Mutating an antibody Fv against a Katanobacteria oxidoreductase domain

The target, an oxidoreductase FAD/NAD(P)-binding domain-containing protein from Katanobacteria: MFLATGSGCAPFRCMIEHALREKGYTKPITLYIGLNHSQDVFWIDYLENLKREFTNFNYKIAVWKPDNSWKGHVGFITDLVKQDYPDASQCSAYLCGAKPMIDSATELLKQLGCLEKRIYMEKF

The starting Fv: VH: EVQLVESGGGLVQPGGSLRLSCAASGFTFSDYIMHWVRQAPGKGLEWVASIIPESGYAYYADSVKGRFTISADTSKNTAYLQMNSLRAEDTAVYYCARTDLDREYYLFFDYWGQGTLVTVSS VL: DIQMTQSPSSLSASVGDRVTITCRASQSIADFLAWYQQKPGKAPKLLIYSASTLQSGVPSRFSGSRSGTDFTLTISSLQPEDFATYYCQQYFQFPSEGVTFGQGTKVEIK

Modelled complex:
Amino acid sequence: MFLATGSGCAPFRCMIEHALREKGYTKPITLYIGLNHSQDVFWIDYLENLKREFTNFNYKIAVWKPDNSWKGHVGFITDLVKQDYPDASQCSAYLCGAKPMIDSATELLKQLGCLEKRIYMEKF
Amino acid sequence: EVQLVESGGGLVQPGGSLRLSCAASGFTFSDYIMHWVRQAPGKGLEWVASIIPESGYAYYADSVKGRFTISADTSKNTAYLQMNSLRAEDTAVYYCARTDLDREYYLFFDYWGQGTLVTVSS
Amino acid sequence: DIQMTQSPSSLSASVGDRVTITCRASQSIADFLAWYQQKPGKAPKLLIYSASTLQSGVPSRFSGSRSGTDFTLTISSLQPEDFATYYCQQYFQFPSEGVTFGQGTKVEIK
């Protein structure tokens, strides 16, 4: 799984495309994107195309300060991870974004059974 | 100057209803999550409910789910707590508090009002 | 549910004393912990957030630290205005998981 806030999504785009297109990775990949505002949502056409092309790829967006037009999850991507992976013992996780997200996600993933050595992070 | 002013407290019989108000000033209301936190006489603090005013998205403690409704009116810079089916254990000072919405994951209460007393008694 | 256990429930101290208050979480909460001061008849006031970061305007005699699930509030030299009740609060996975406070520690004049 890949967890990103704000501009932290950019490195993950290349990593995910490499895994899917070059390496033929077939296990599930989920990209979680956390944003402050619903108008900050980006890459939707790209992400939808990637989802159509690769059945093992999915993405989810959480918005913390949505406007009334936002129909998705209001909150943090860590809420979505907990819903999707009540047991994360077979997962690898890549985290990029603000320190509070990285700290919260790291602790949650360990509690869900993800091995600390399989949690990879880059801080802003 | 930041101000949070609670009102609407009083004496009510069990099974009754009250509506609390928290009037905010001195800050941009839509940049904050608004909360209600209560303190029974001589007891500790208990979180009750939270709301993101712009979206209306709300969160509740298990002890009040289905009985209390938090709301906000951004045009009046005011948060509300509608309390229904009141019980003796709801007797408390009710504090309004705020959290900076832009500090993702930093969901502590950086400013508190002075509280309003709710007494549920026959 | 994340339970916060404060100790001691009360203590007596003299002006100038070093005071230490402990809060233990029932599970790991990383650094998602805040400390509040509440004087009688008054609203709580934020002292510390992120376990150890001092809120603006709070005197430097207050400090916070973490060791695993144990959190400590220290007042290096107790002042007359510091006699109050102190609460810890976790905010790990809030708002989806809610908020819990410790039961409080009352600091009284000896």

The site combines target loops carrying Trp64, Lys65, Val74 and Phe76 with helical stretches from Ile77 to Lys82 and from Pro100 to Gln111. The heavy chain initially covers the loops and reaches Pro100, while the light chain lies mainly along the helices. Numbering runs sequentially along each chain, not by an antibody scheme. All structures here, and all verdicts on whether binding rises, falls or holds, come from computation rather than experiment. Each mutant is built on the incumbent, the best design so far, and compared with it.

The first mutant changes heavy-chain tyrosine 105 to arginine and light-chain phenylalanine 32 to proline, and it ranks far worse. In the starting design, Tyr105 lies against the target's Phe76, Thr78, Pro100, Met101 and Ser104 and hydrogen bonds to Thr78, while Phe32 covers Asp103 and Ser104. The mutant cannot be placed reliably on the target. Losing either ring could be responsible.

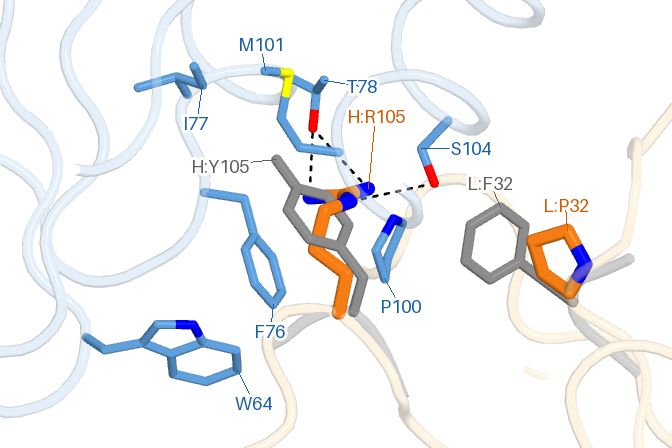
Heavy-chain tyrosine 105 to arginine and light-chain phenylalanine 32 to proline near target Phe76, Thr78 and Pro100, with old side chains gray, new ones orange and target residues blue. Here and below, any dashes link polar atoms that lie close in one sampled model; some don't hold up in repeat predictions, and the text doesn't count them.

Changing heavy-chain isoleucine 33 to phenylalanine and leucine 101 to phenylalanine, with light-chain serine 28 to threonine and phenylalanine 32 to methionine, makes predicted binding much weaker. Ile33 and Leu101 both rest on the target's Trp64, and Ser28 hydrogen bonds to its Glu107 and Gln111. No dependable complex emerges. Larger rings may crowd Trp64, though the light-chain mutations could equally be at fault.

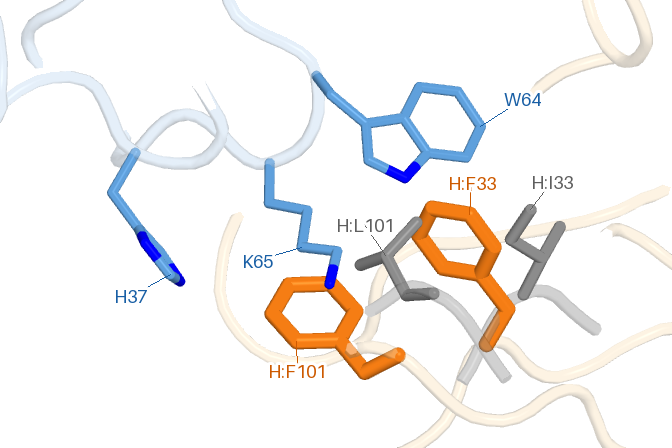
Heavy-chain leucine 101 to phenylalanine and isoleucine 33 to phenylalanine, beside target Trp64 and Lys65.

Light-chain serine 96 to asparagine ranks about the same, so the incumbent stays. The serine hydrogen bonds to the target's Asp79, whereas the asparagine simply leans against it. That bond appears dispensable, at least when another small polar residue keeps contact.

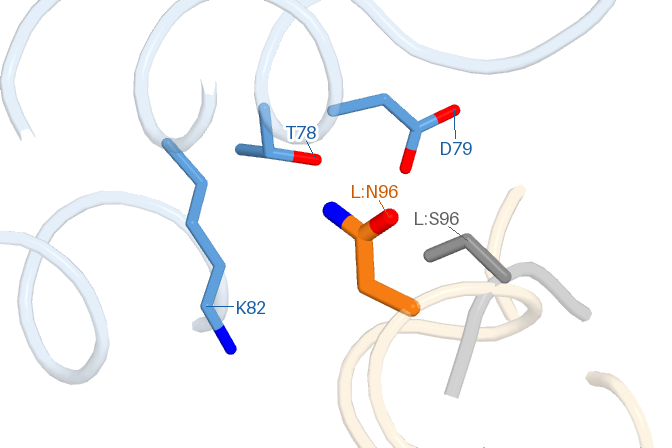
Light-chain serine 96 to asparagine, with target Thr78, Asp79 and Lys82.

A mutant with light-chain phenylalanine 32 to leucine, phenylalanine 94 to tyrosine, serine 96 to glycine and glutamate 97 to leucine ranks far worse. It removes the ring over the target's Asp103 and Ser104, the hydroxyl that bonds to Asp79 and the carboxylate paired with Lys82. Phe94 only grazes target Phe76 beforehand. The new binding geometry is too uncertain to divide the blame.

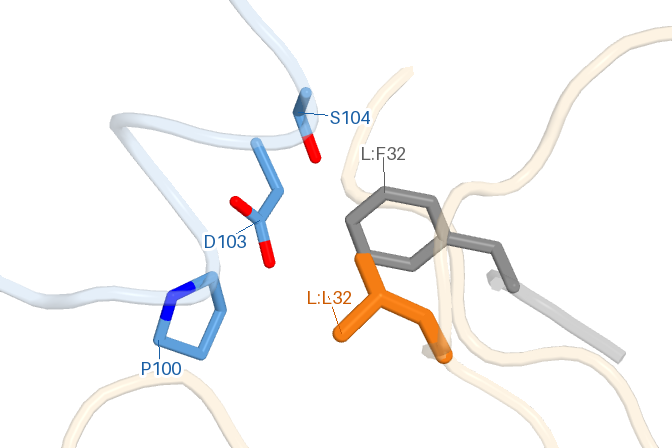
Light-chain phenylalanine 32 to leucine, facing target Pro100, Asp103 and Ser104.

With heavy-chain tyrosine 105 to isoleucine alone, predicted binding is much weaker. The model again finds no trustworthy arrangement, and this time a single mutation is the cause. Isoleucine is hydrophobic, but it is shorter, branched and unable to hydrogen bond to the target's Thr78. The patch between target Phe76 and Met101 probably needs tyrosine's broad ring, its hydroxyl, or both.

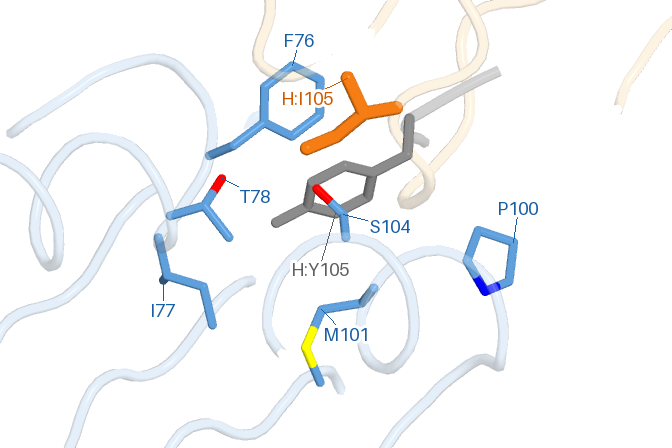
Heavy-chain tyrosine 105 to isoleucine, among target Phe76, Thr78, Pro100, Met101 and Ser104.

Heavy-chain tyrosine 106 to glutamate ranks better and becomes the incumbent. Both side chains sit against the target's Pro100, and the glutamate forms no salt bridge. The new contacts are in the light chain, where Phe92 reaches target Gln111 and Gln93 reaches Leu108. Removing the bulky ring may let the Fv settle more closely against that helix.

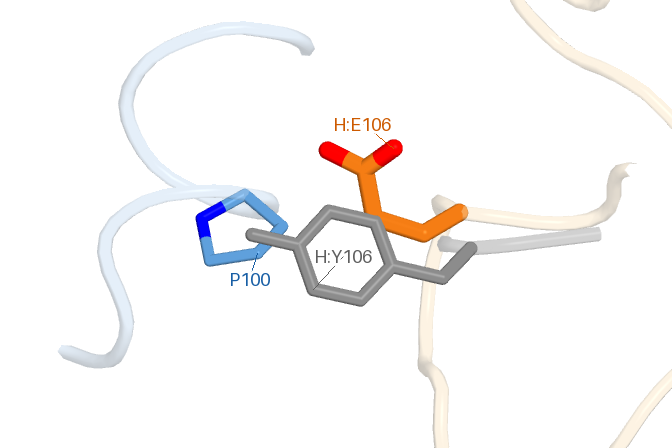
Heavy-chain tyrosine 106 to glutamate, next to target Pro100.

Heavy-chain glutamate 106 to arginine plus light-chain threonine 53 to serine leaves predicted binding about level, and the glutamate is kept. Arginine also touches the target's Pro100, while light-chain position 53 stays off the interface. The hydrogen bond to target Thr78 passes from heavy-chain Tyr105 to light-chain Gln93, and heavy-chain Glu104 leaves Phe76. Since reversing the charge is tolerated, the earlier gain probably owes little to negative charge.

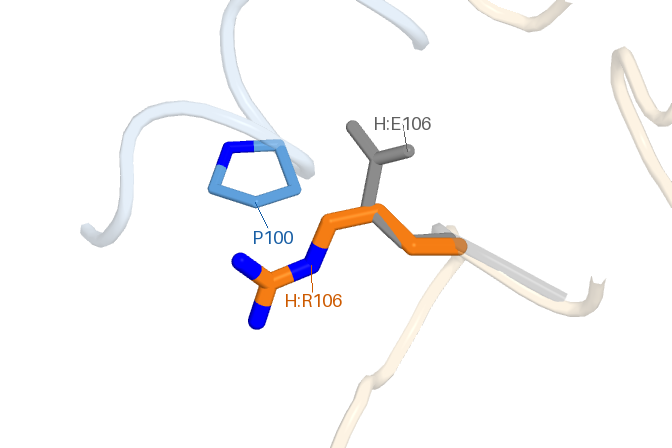
Heavy-chain glutamate 106 to arginine, next to target Pro100.

Pairing heavy-chain tyrosine 105 to aspartate with light-chain glutamine 93 to leucine gives a mutant that ranks far worse. It has no credible modelled complex. A short, charged aspartate is a poor match for the largely nonpolar patch under Tyr105, which could explain the result by itself. Leucine also cannot make Gln93's hydrogen bond to the target's Ser104.

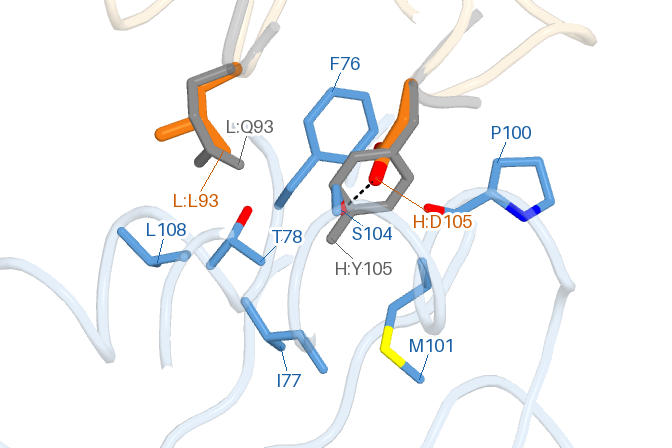
Heavy-chain tyrosine 105 to aspartate and light-chain glutamine 93 to leucine, with target Phe76, Thr78, Ser104 and Leu108.

Predicted binding is weaker for light-chain glutamine 93 to threonine combined with serine 96 to glycine. Threonine loses the glutamine's contacts with the target's Ser104 and Leu108, and glycine hardly reaches Asp79. Light-chain Phe32 picks up Pro100, but heavy-chain Glu104 slips off Phe76. Shortening both side chains seems to remove polar contacts without adequate replacements.

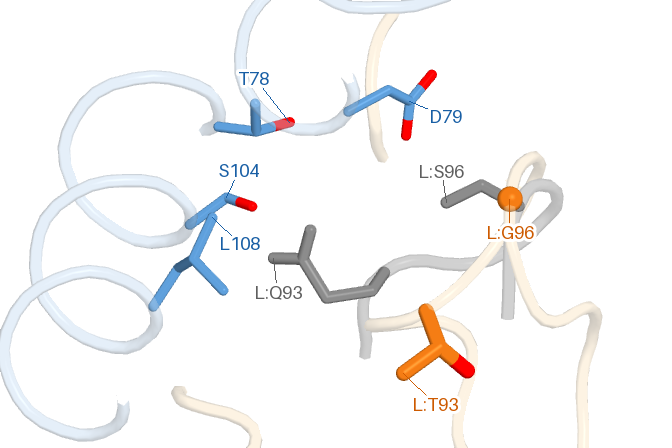
Light-chain glutamine 93 to threonine and serine 96 to glycine, with target Asp79, Ser104 and Leu108.

Heavy-chain tyrosine 57 to valine, tyrosine 59 to histidine and glutamate 106 to glutamine, together with light-chain serine 96 to tyrosine, rank worse. Val57 still meets the target's Val74 and the new Tyr96 lies against His73 and Asp79, but His59 makes no lasting contact and Gln106 only brushes Pro100. Contacts with target Trp64, Phe76 and Gln111 also disappear elsewhere, suggesting a general loosening that cannot be pinned on one mutation.

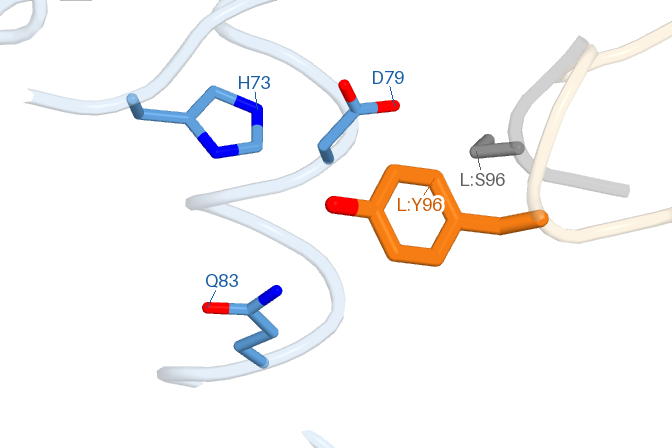
Light-chain serine 96 to tyrosine, near target His73, Asp79 and Gln83.

Light-chain proline 95 to arginine, on its own, ranks worse. Proline nestles against the target's Trp64 and Phe76, whereas arginine reaches away to the Val74 backbone, which it hydrogen bonds, and to Asp79. Light-chain Ser96 switches its hydrogen bond from Asp79 to Lys82, and heavy-chain Leu107 loses Phe76. With these neighbours, the new polar contacts apparently fail to repay the lost cover on the aromatic rings.

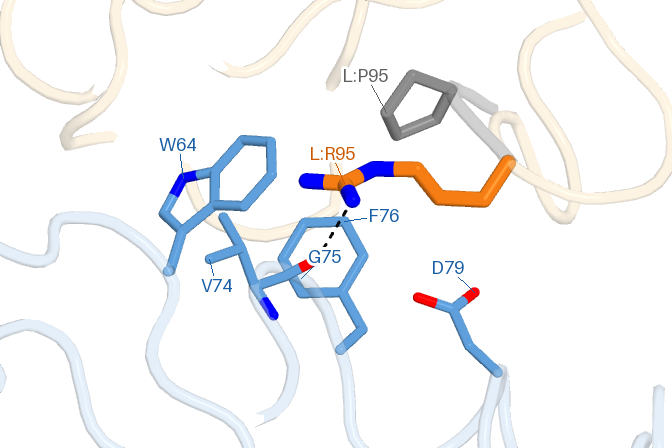
Light-chain proline 95 to arginine, with target Trp64, Val74, Phe76 and Asp79.

Predicted binding is essentially unchanged by heavy-chain tyrosine 59 to phenylalanine, leucine 101 to isoleucine and glutamate 104 to glycine with light-chain glutamine 27 to leucine, so none is carried forward. Ile101 preserves leucine's contacts with the target's Trp64 and Lys65, including the backbone hydrogen bond to Trp64. Phe59 is clear of the target, Gly104 only skims Trp64 and Phe76, and Leu27 gives up a hydrogen bond to Gln111. The Glu104 and Gln27 side chains both look expendable.

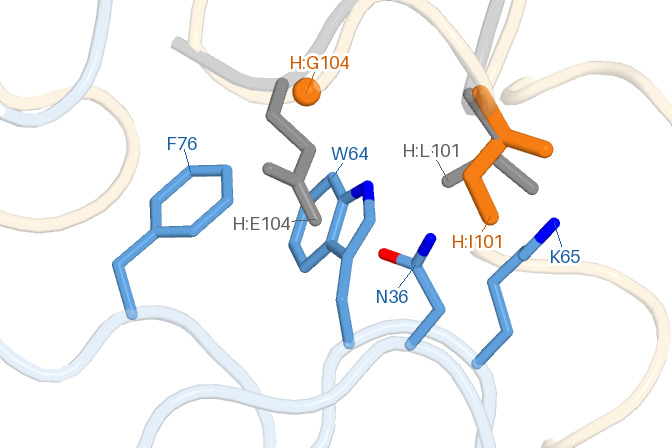
Heavy-chain leucine 101 to isoleucine and glutamate 104 to glycine, with target Trp64, Lys65 and Phe76.

Combining heavy-chain aspartate 102 to glycine and tyrosine 105 to isoleucine with light-chain phenylalanine 92 to tyrosine and phenylalanine 94 to leucine ranks far worse. The mutations remove Asp102's salt bridge to the target's Lys65 and alter the ring lying along Ser104, Glu107, Leu108 and Gln111. No reliable placement results. Isoleucine at 105 does this unaided, so little can be learned about the others.

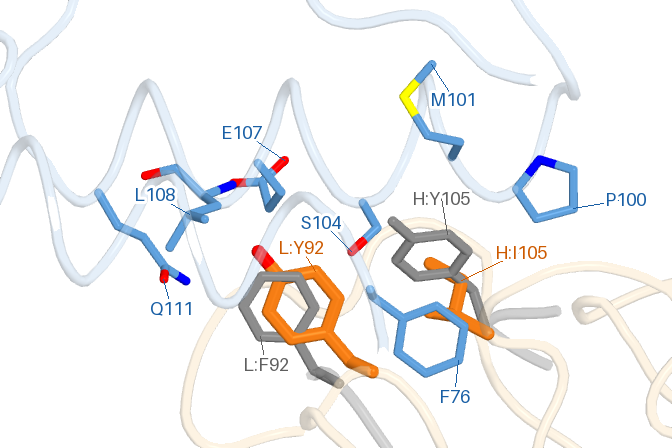
Heavy-chain tyrosine 105 to isoleucine and light-chain phenylalanine 92 to tyrosine, with target Phe76, Met101, Glu107 and Leu108.

Heavy-chain glutamate 104 to proline with light-chain aspartate 31 to serine gives stronger predicted binding, and both enter the incumbent. Proline keeps the contact with the target's Phe76, while light-chain position 31 has no persistent partner either way. Light-chain Gln93 and Pro95 actually lose Leu108 and Phe76 respectively, so the contacts do not explain the gain. Proline might stiffen the loop that presents Tyr105, or shedding acidic groups might help near the target's own.

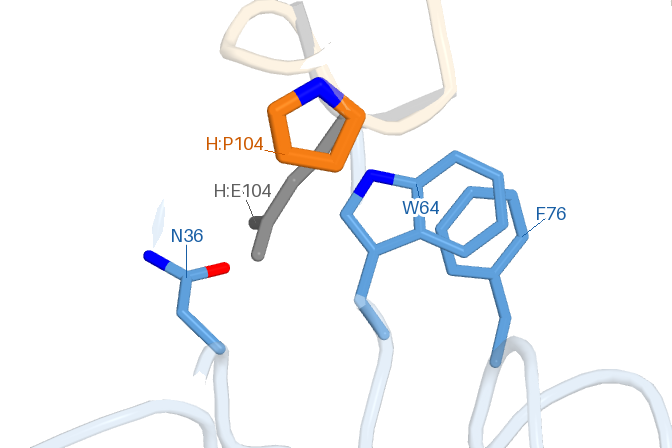
Heavy-chain glutamate 104 to proline, beside target Asn36, Trp64 and Phe76.

Heavy-chain isoleucine 33 to leucine with light-chain glutamine 93 to aspartate, proline 95 to arginine and valine 99 to leucine ranks better, making this the incumbent. Leu33 stays on the target's Trp64, and Leu99 makes no regular contact. Asp93 trades the Ser104 hydrogen bond for a salt bridge to Lys82, which light-chain Glu97 releases. It also sits near the like-charged Asp79, where Arg95, now against His73 and Asp79, may soften the repulsion.

Elsewhere, light-chain Ser96 lets go of Asp79 and heavy-chain Leu107 of Phe76. However, heavy-chain Asp31 pairs with target Lys65, and heavy-chain Pro104 and light-chain Phe94 close onto Trp64. That renewed cover may explain why an arginine that hurt alone is acceptable here, though no single mutation can take the credit.

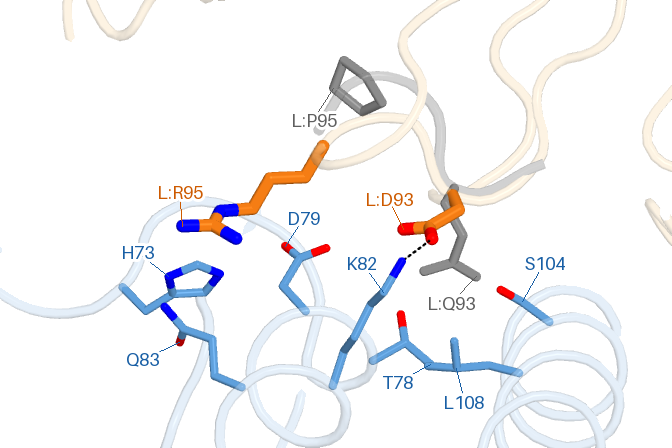
Light-chain glutamine 93 to aspartate and proline 95 to arginine, with target His73, Asp79, Lys82 and Ser104.

With heavy-chain leucine 101 to tryptophan and light-chain glutamine 27 to tryptophan, predicted binding is much weaker. The new Trp101 retains leucine's contacts with the target's Trp64 and Lys65, and position 27 is marginal to Gln111 before and after. Light-chain Phe94 does lose Trp64. Crowding there is plausible, but the contacts hardly account for so large a drop.

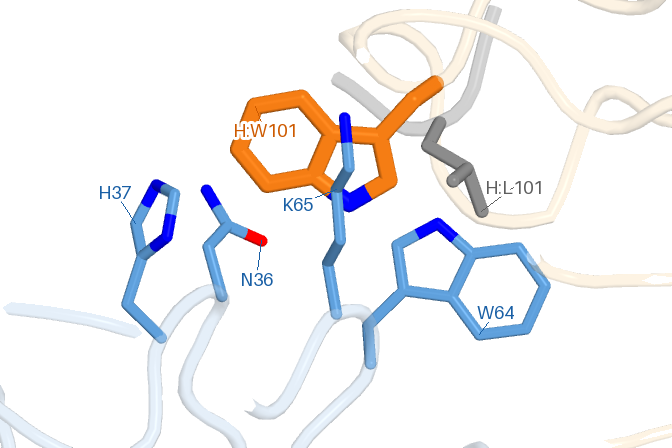
Heavy-chain leucine 101 to tryptophan, near target Asn36, His37, Trp64 and Lys65.

The best design overall therefore carries heavy-chain Leu33, Pro104 and Glu106 with light-chain Ser31, Asp93, Arg95 and Leu99. It ranks far better than the start, and its interface is modelled with confidence.

Its sequence is: VH: EVQLVESGGGLVQPGGSLRLSCAASGFTFSDYLMHWVRQAPGKGLEWVASIIPESGYAYYADSVKGRFTISADTSKNTAYLQMNSLRAEDTAVYYCARTDLDRPYELFFDYWGQGTLVTVSS VL: DIQMTQSPSSLSASVGDRVTITCRASQSIASFLAWYQQKPGKAPKLLIYSASTLQSGVPSRFSGSRSGTDFTLTISSLQPEDFATYYCQQYFDFRSEGLTFGQGTKVEIK

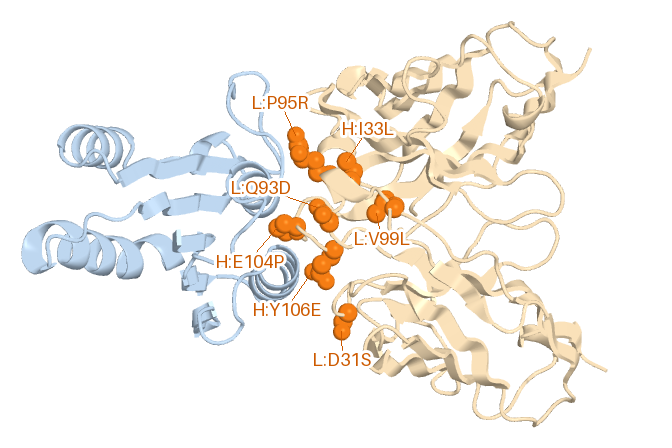
The whole final complex, with the target pale blue, the binder pale orange and side chains that differ from the start as orange spheres.

The predictions most clearly favor tyrosine at heavy-chain 105, filling the target patch of Phe76, Thr78, Pro100, Met101 and Ser104. Every mutant replacing it ranks far worse. Around target Trp64 they favor medium aliphatic residues at heavy-chain 33, 101 and 107, joined by heavy-chain Pro104 and light-chain Phe94. Heavy-chain 106 does better with a flexible side chain than with tyrosine, and either charge seems acceptable.

Along the target's Pro100 to Gln111 helix, the favored designs keep light-chain Phe32, Phe92 and the hydrogen-bonding Ser28, although none is tested alone. Target Lys65 is met by heavy-chain Asp31 and Asp102, and Lys82 by a light-chain carboxylate at 93 or 97. On this computed evidence, avoid large aromatics at heavy-chain 33 and 101, shrinking light-chain 93 and 96 together, and introducing light-chain Arg95 without the mutations that accompany it in the best design.